Researcher: The target is the bacterial DNA-invertase Hin.

Target sequence: MRIGYARVSTQEQETRAQLDALSKAGVELIHEEKRSGAILRRPVLDKLLRNLKRGDTLVVYKLDRIARSLKHLLSIIERLQDRGADFESLTEHIDTNTPAGRLMLQMLGAFA

Starting minibinder: MPYERLSDAEQARIVRFFRPLRRGRESDADAIRSILRFVFVEDDDPESHEFVDEMVREIERAR

Folding the sequences together gives this model.
């Protein structure tokens, strides 16, 4: 299943662009996390990562919607792999379902 | 700061990796820029922004 994760805010155009892109990418369900100045934790993302199943693909609009750094991103991808799930970023065109996407992440790993 | 540790050889490796992926499509160039910004840009370091801009220019220079 293609499952979307979105970080939404009061910035309506940015939020709409993100959600529109996820819908156009064939995402079946979008989990939304509210961005506020007080919230450092991401309980929606944490729960989503625990509940992903083998064969699911987690889809995000941009890498910075899911991770703060390359090291953080690679740790999230490792958690997905442990569950048999894949990752796709729409802006960066990274897709771990493909050999090209896996090669991209291996090359980027040298800089973490 | 990740870019401060990059050798000339490592920078050339990045350019050689991304240059073939930029097949003259604007969406590919935007994707490469977004990747490099995510990996190398620090918000409080304008030199990291310039480093990424320079790398993107080098990648786009040759087809």
């Amino acid at each position: 299943m293609r499952i979307g994760y979105a970080r939404v805010s009061t910035q309506e155009q940015e939020t709409r662009a993100q959600l529109d892109a996820l819908s156009k990418a064939g995402v079946e369900l979008i989990h939304e996390e509210k961005r506020s100045g007080a919230i450092l934790r991401r309980p929606v993302l944490d729960k989503l990562l625990r509940n992903l199943k083998r064969g699911d693909t987690l889809v995000v609009y941009k890498l910075d919607r899911i991770a703060r750094s390359l090291k953080h991103l690679l740790s999230i991808i490792e958690r997905l792999q442990d569950r048999g799930a894949d990752f796709e970023s729409l802006t960066e065109h990274i897709d771990t379902n493909t050999p090209a996407g896996r090669l991209m992440l291996q090359m980027l790993g040298a800089f973490a | 700061m990740p870019y401060e540790r990059l050798s000339d050889a490592e920078q050339a490796r990045i350019v050689r990796f991304f240059r073939p992926l930029r097949r003259g499509r604007e969406s590919d160039a935007d994707a490469i820029r977004s990747i490099l910004r995510f990996v190398f840009v620090e918000d409080d370091d304008p030199e990291s922004h310039e480093f990424v801009d320079e790398m993107v220019r080098e990648i786009e220079r040759a087809r």

Modeller: Every structure and effect here comes from computer prediction, not measurement.

Researcher: The first step combines p.Ala31Lys and p.Val39Met in the binder's second helix. Ala31 touches target Glu92 and His93, and Val39 touches target Leu70. Is this a better predicted binder than the starting design?

Modeller: No, a poorer one, with no reliable placement on the target. Either longer side chain might crowd its site. The starting design remains the parent sequence.

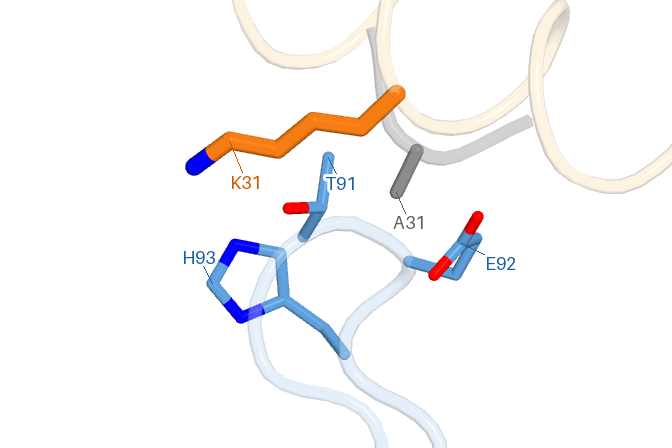
Binder p.Ala31Lys near target Thr91, Glu92 and His93, with the old side chain gray, the new one orange and target residues blue. The close-ups each come from a single predicted structure, whose polar contacts are dashed; only those that persist from model to model count as bonds in the text.

Researcher: Next come p.Phe17Ser and p.Asp28Ala. Phe17, in the first helix, rests on target Leu103, Met104 and Met107, while loop residue Asp28 grazes target His93. Would the variant bind better or worse?

Modeller: About the same, by prediction. Ser17 keeps only Met107, Ala28 has no lasting contact, and binder Ile35 loses Met104. The ring may be dispensable here, unless Ala28 offsets its loss. Neither mutation is kept.

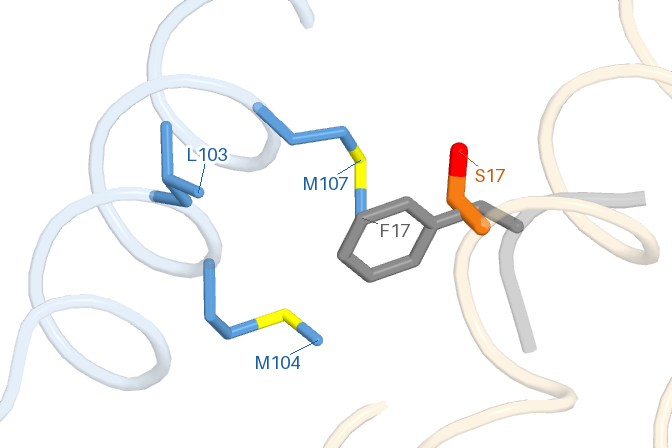
Binder p.Phe17Ser with target Leu103, Met104 and Met107.

Researcher: Consider p.Arg13Tyr with p.Ala31Ser. Arg13, in the first helix, has no steady contact, and Ala31 lies against target Glu92 and His93. Is this predicted to bind more strongly?

Modeller: Yes, and it becomes the parent sequence. Tyr13 packs against target Met107 and Phe111, and binder Met1 now reaches Phe111 too. Ser31 still touches Glu92 and hydrogen-bonds to His93 and the Thr91 backbone. An aromatic ring plausibly suits the greasy patch and a small hydroxyl the polar one, but the credit can't be divided.

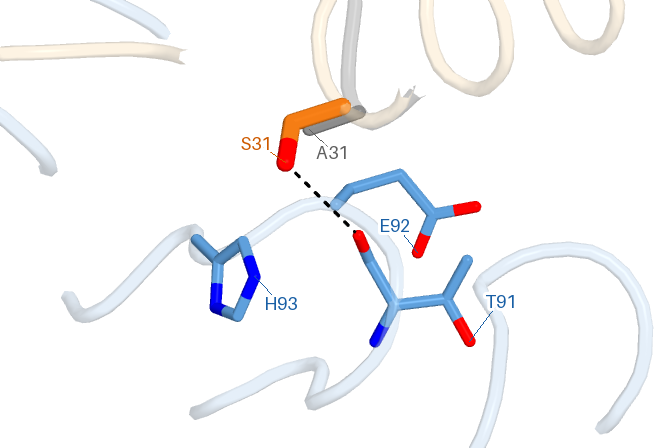
Binder p.Ala31Ser with target Thr91, Glu92 and His93.

Researcher: In the second helix, Ile35 contacts target Glu92, Ile94, Met104 and Leu108. Is binding preserved, improved or reduced by p.Ile35Thr?

Modeller: Predicted binding is greatly reduced, and the complex becomes uncertain. Threonine is also branched, but smaller and polar, so it probably underfills this largely hydrophobic site. Ile35 stays.

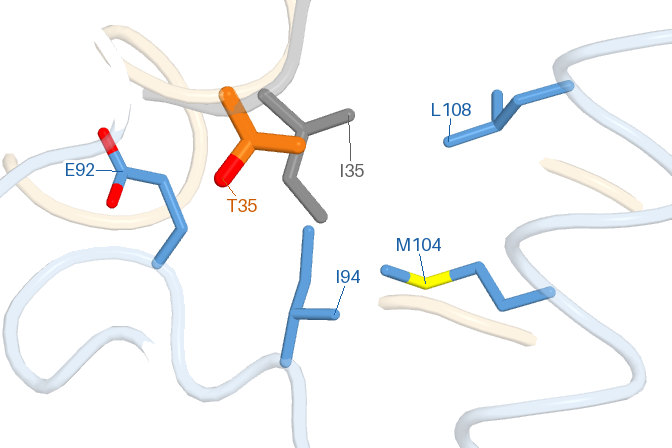
Binder p.Ile35Thr with target Glu92, Ile94, Met104 and Leu108.

Researcher: Now p.Met1Leu with p.Ser34Tyr. Met1, at the binder's tip, touches target Phe111, and Ser34, in the second helix, sits against target Glu92 and hydrogen-bonds to it. Which ranks higher, variant or parent sequence?

Modeller: The parent sequence is predicted to be far stronger, and it stands. The variant has no dependable binding arrangement. Tyrosine may be too bulky for serine's place, though Leu1 could contribute.

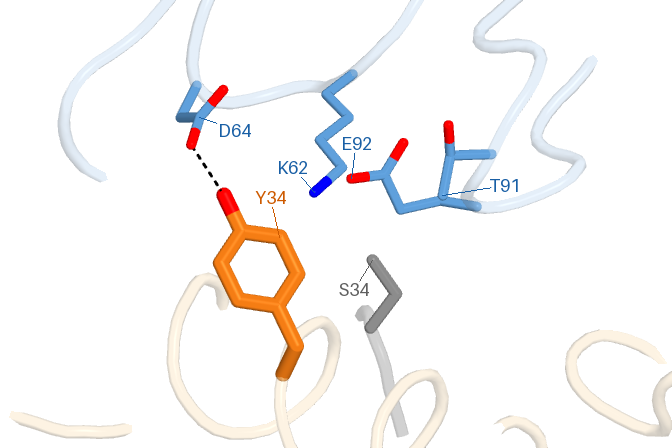
Binder p.Ser34Tyr with target Lys62, Asp64, Thr91 and Glu92.

Researcher: Phe18, in the first helix, lies on target Met104 and Met107. Does p.Phe18Asn make a better binder?

Modeller: No, a much poorer one in the predictions, with no convincing fit, so it is dropped. Methionines pack well against aromatic rings, and a small polar amide likely can't replace that surface.

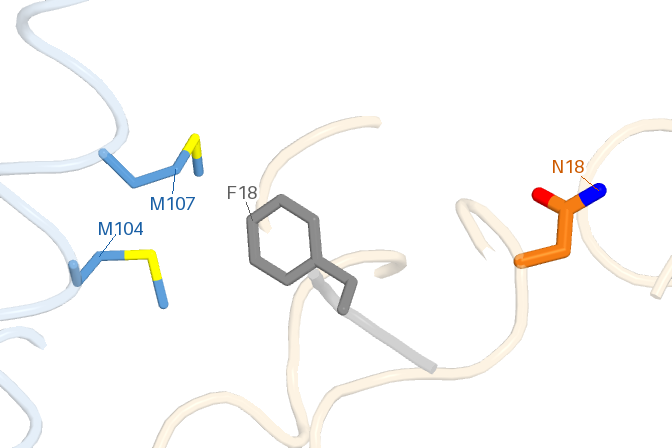
Binder p.Phe18Asn, laid onto the earlier design's pose, with target Met104 and Met107.

Researcher: Would p.Ser34Arg, replacing the serine that hydrogen-bonds to target Glu92, bind better or worse?

Modeller: Far worse, by prediction, and without a trustworthy pose. Arginine could in principle pair with glutamate, but its length may not fit, and target Lys62 places another positive charge nearby. Ser34 stays.

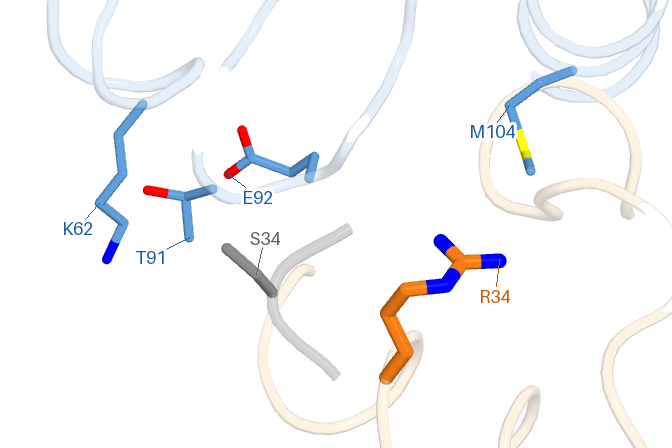
Binder p.Ser34Arg, laid onto the earlier design's pose, with target Lys62, Thr91, Glu92 and Met104.

Researcher: Leu21, in the first helix, only brushes target Met104. Is p.Leu21Phe predicted to bind more strongly?

Modeller: No, more weakly, so it isn't kept. Phe21 does pack against Met104, but binder Met1 loses target Phe111. The ring may shift how the binder sits, although the contacts don't settle the cause.

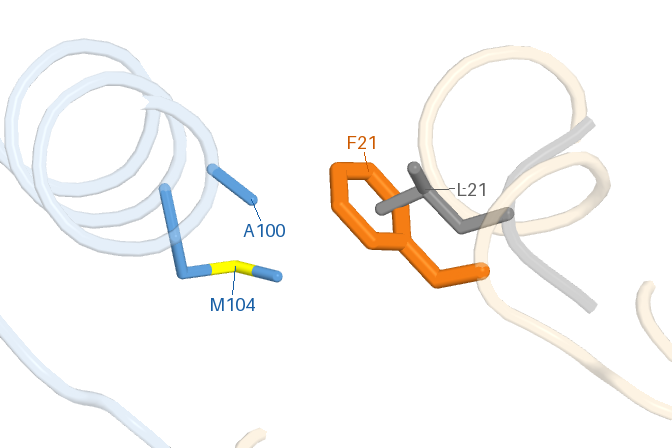
Binder p.Leu21Phe with target Ala100 and Met104.

Researcher: This step pairs p.Phe18Gln with p.Leu21Ala. Phe18 covers target Met104 and Met107, and Leu21 skims Met104. Is binding preserved, improved or reduced?

Modeller: Sharply reduced in the prediction, with no settled placement, and both are discarded. Each removes hydrophobic surface near Met104. Losing Phe18 might suffice, given the asparagine result, but Ala21 isn't tested alone.

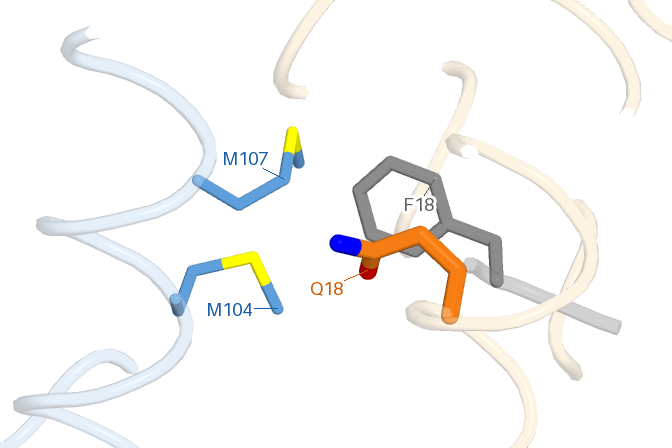
Binder p.Phe18Gln, laid onto the earlier design's pose, with target Met104 and Met107.

Researcher: Take p.Phe17Tyr with p.Asp28Gln. In the current parent sequence, Phe17 touches target Met104 and Met107, and Asp28 just reaches His93. How does the variant rank?

Modeller: The parent sequence is expected to bind far more strongly and is retained. The variant can't be placed reliably. Since serine was tolerated at 17 in the earlier pair, polarity alone is an unlikely explanation. The ring's added hydroxyl may lack room, or Gln28 may be responsible.

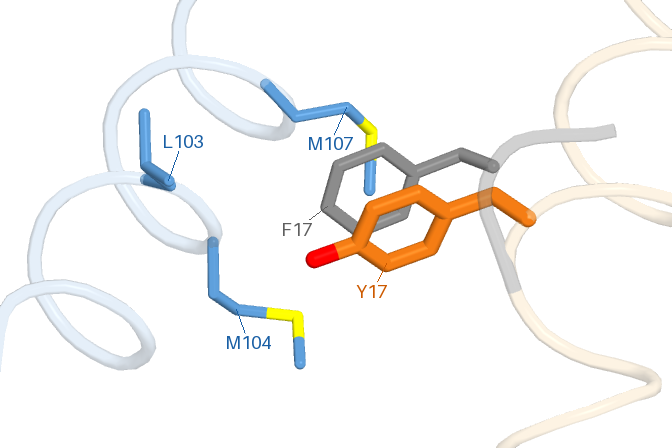
Binder p.Phe17Tyr with target Leu103, Met104 and Met107.

Researcher: What about p.Phe17Ala with p.Ser34Leu? Phe17 meets the same two target methionines, and Ser34 bonds to Glu92. Is this a better binder?

Modeller: No, it is predicted to be much poorer, its pose is unresolved, and it is set aside. I suspect Leu34, which adds bulk and cannot make serine's hydrogen bond, but this pair doesn't isolate it.

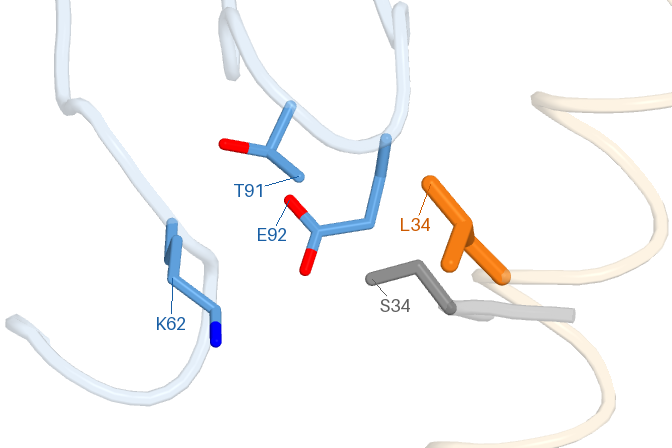
Binder p.Ser34Leu with target Lys62, Thr91 and Glu92.

Researcher: Next are p.Phe17His and p.Phe38Ser. Phe17 lies on target Met104 and Met107. Phe38, in the second helix, nestles among target Leu63, Asp64, Ala67, Ser69, Leu70 and Leu73. Better or worse?

Modeller: Predicted binding is far worse, with no credible docking, so the parent sequence holds. Serine would leave Phe38's leucine-lined pocket largely empty, a likely cause, though His17 may add to the loss.

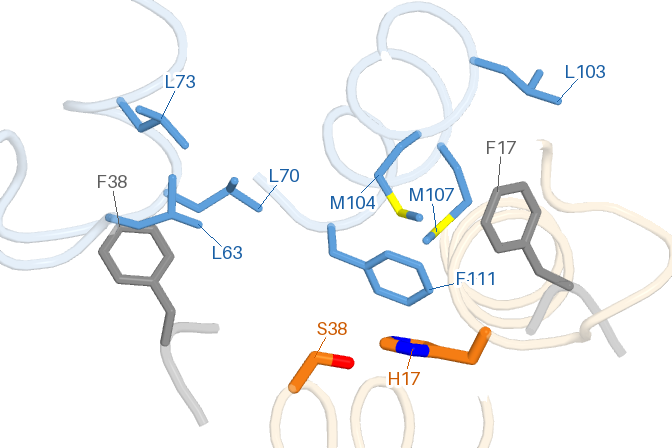
Binder p.Phe38Ser and p.Phe17His, laid onto the earlier design's pose, with target Leu63, Leu70, Leu73, Leu103, Met104, Met107 and Phe111.

Researcher: In the first helix, Ile14 touches target Phe111, and Phe18 touches Met104 and Met107. Is p.Ile14Lys with p.Phe18Leu predicted to bind more strongly?

Modeller: No, much more weakly, and no clear arrangement emerges. Lysine brings charge to a hydrophobic contact, while leucine lacks phenylalanine's broad face. Either could matter, and neither is kept.

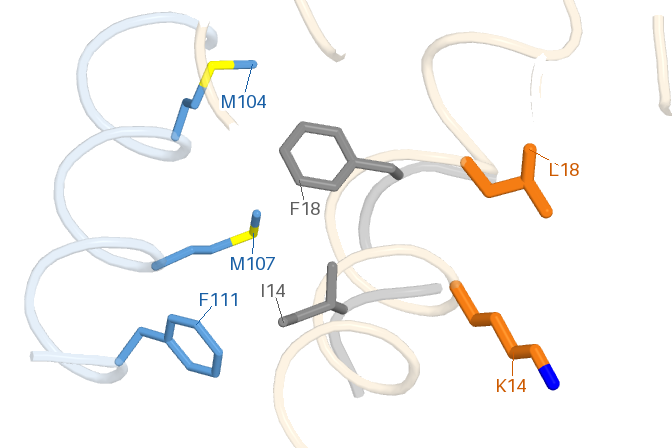
Binder p.Phe18Leu and p.Ile14Lys with target Met104, Met107 and Phe111.

Researcher: Ser27, in the loop between the first two helices, makes no consistent target contact. Is binding preserved, improved or reduced by p.Ser27Gln?

Modeller: Predicted binding is greatly improved, making this the new parent sequence. Gln27 hydrogen-bonds to the backbone of target Glu92 and His93 and packs against Met104. Binder Ser31 gives up its hydrogen bonds to Thr91 and His93 and rests against His93 instead. Glutamine's extra reach probably lets its amide find backbone groups that serine at 27 cannot.

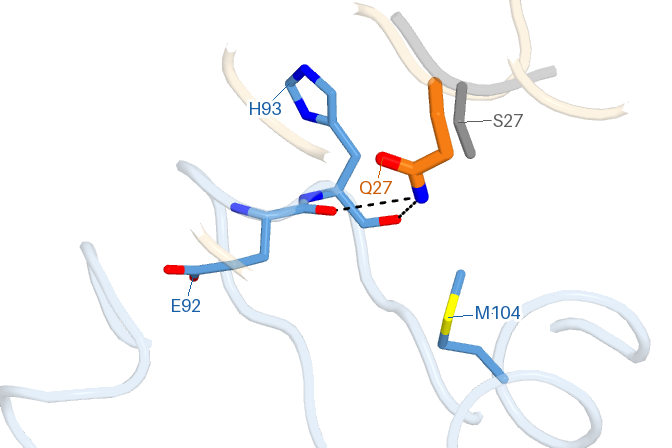
Binder p.Ser27Gln with target Glu92, His93 and Met104.

Researcher: Ser7, in the loop before the first helix, has no stable contact with the target. How does p.Ser7Thr rank against the parent sequence?

Modeller: They look equivalent in the predictions. Thr7 also stays clear of the target, so its extra methyl presumably has nothing to engage. Ser7 stays.

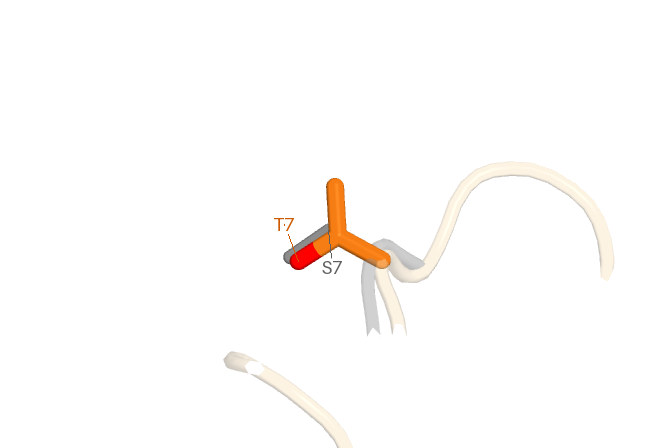
Binder p.Ser7Thr, with no target residue close enough to be drawn.

Researcher: With Gln27 present, Ile35 still contacts target Glu92, Ile94, Met104 and Leu108. Does p.Ile35Thr make a better binder in this background?

Modeller: No, it is again predicted to be far poorer, with no reliable pose, and is dropped. Gln27's hydrogen bonds apparently cannot make up for lost hydrophobic packing here.

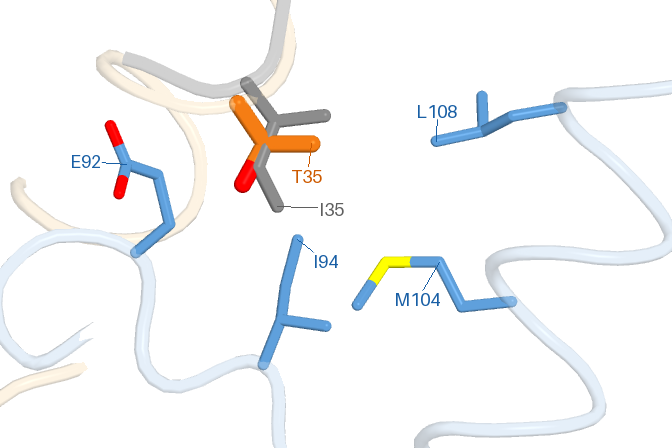
Binder p.Ile35Thr in the Gln27 background, with target Glu92, Ile94, Met104 and Leu108.

Researcher: Which design is best overall?

Modeller: The one carrying p.Arg13Tyr, p.Ser27Gln and p.Ala31Ser. It is predicted to bind far better than the start, with a confidently modelled interface.

Final sequence: MPYERLSDAEQAYIVRFFRPLRRGREQDADSIRSILRFVFVEDDDPESHEFVDEMVREIERAR

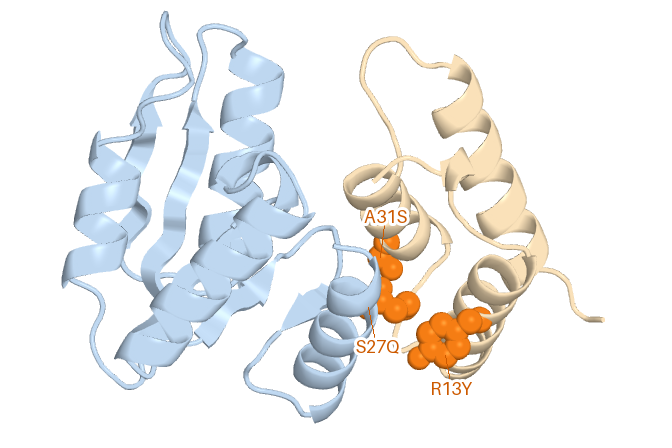
The whole final complex, with the target pale blue, the binder pale orange and side chains that differ from the start as orange spheres.

Researcher: What does this target want from a binder?

Modeller: The predictions favor hydrophobic cover for its helices. Keep binder Phe18 on target Met104 and Met107, and Ile35 against Ile94, Met104 and Leu108. Phe38 in the pocket of Leu63, Leu70 and Leu73, and Tyr13 and Ile14 at Phe111, also look valuable, though each changes only alongside another mutation. Phe17's role is less certain.

Around target Glu92 and His93, the predictions favor neutral hydrogen-bonding side chains on the binder: a long glutamine at 27 to reach the backbone, and a compact serine at 34. A small residue also seems to suit 31, although its hydrogen bonds are not retained.

They argue against small polar replacements at 18, 35 and probably 38, and against bulky ones at 34. Added contact is not always a gain either, as phenylalanine at 21 touches the target more yet is predicted to bind more weakly.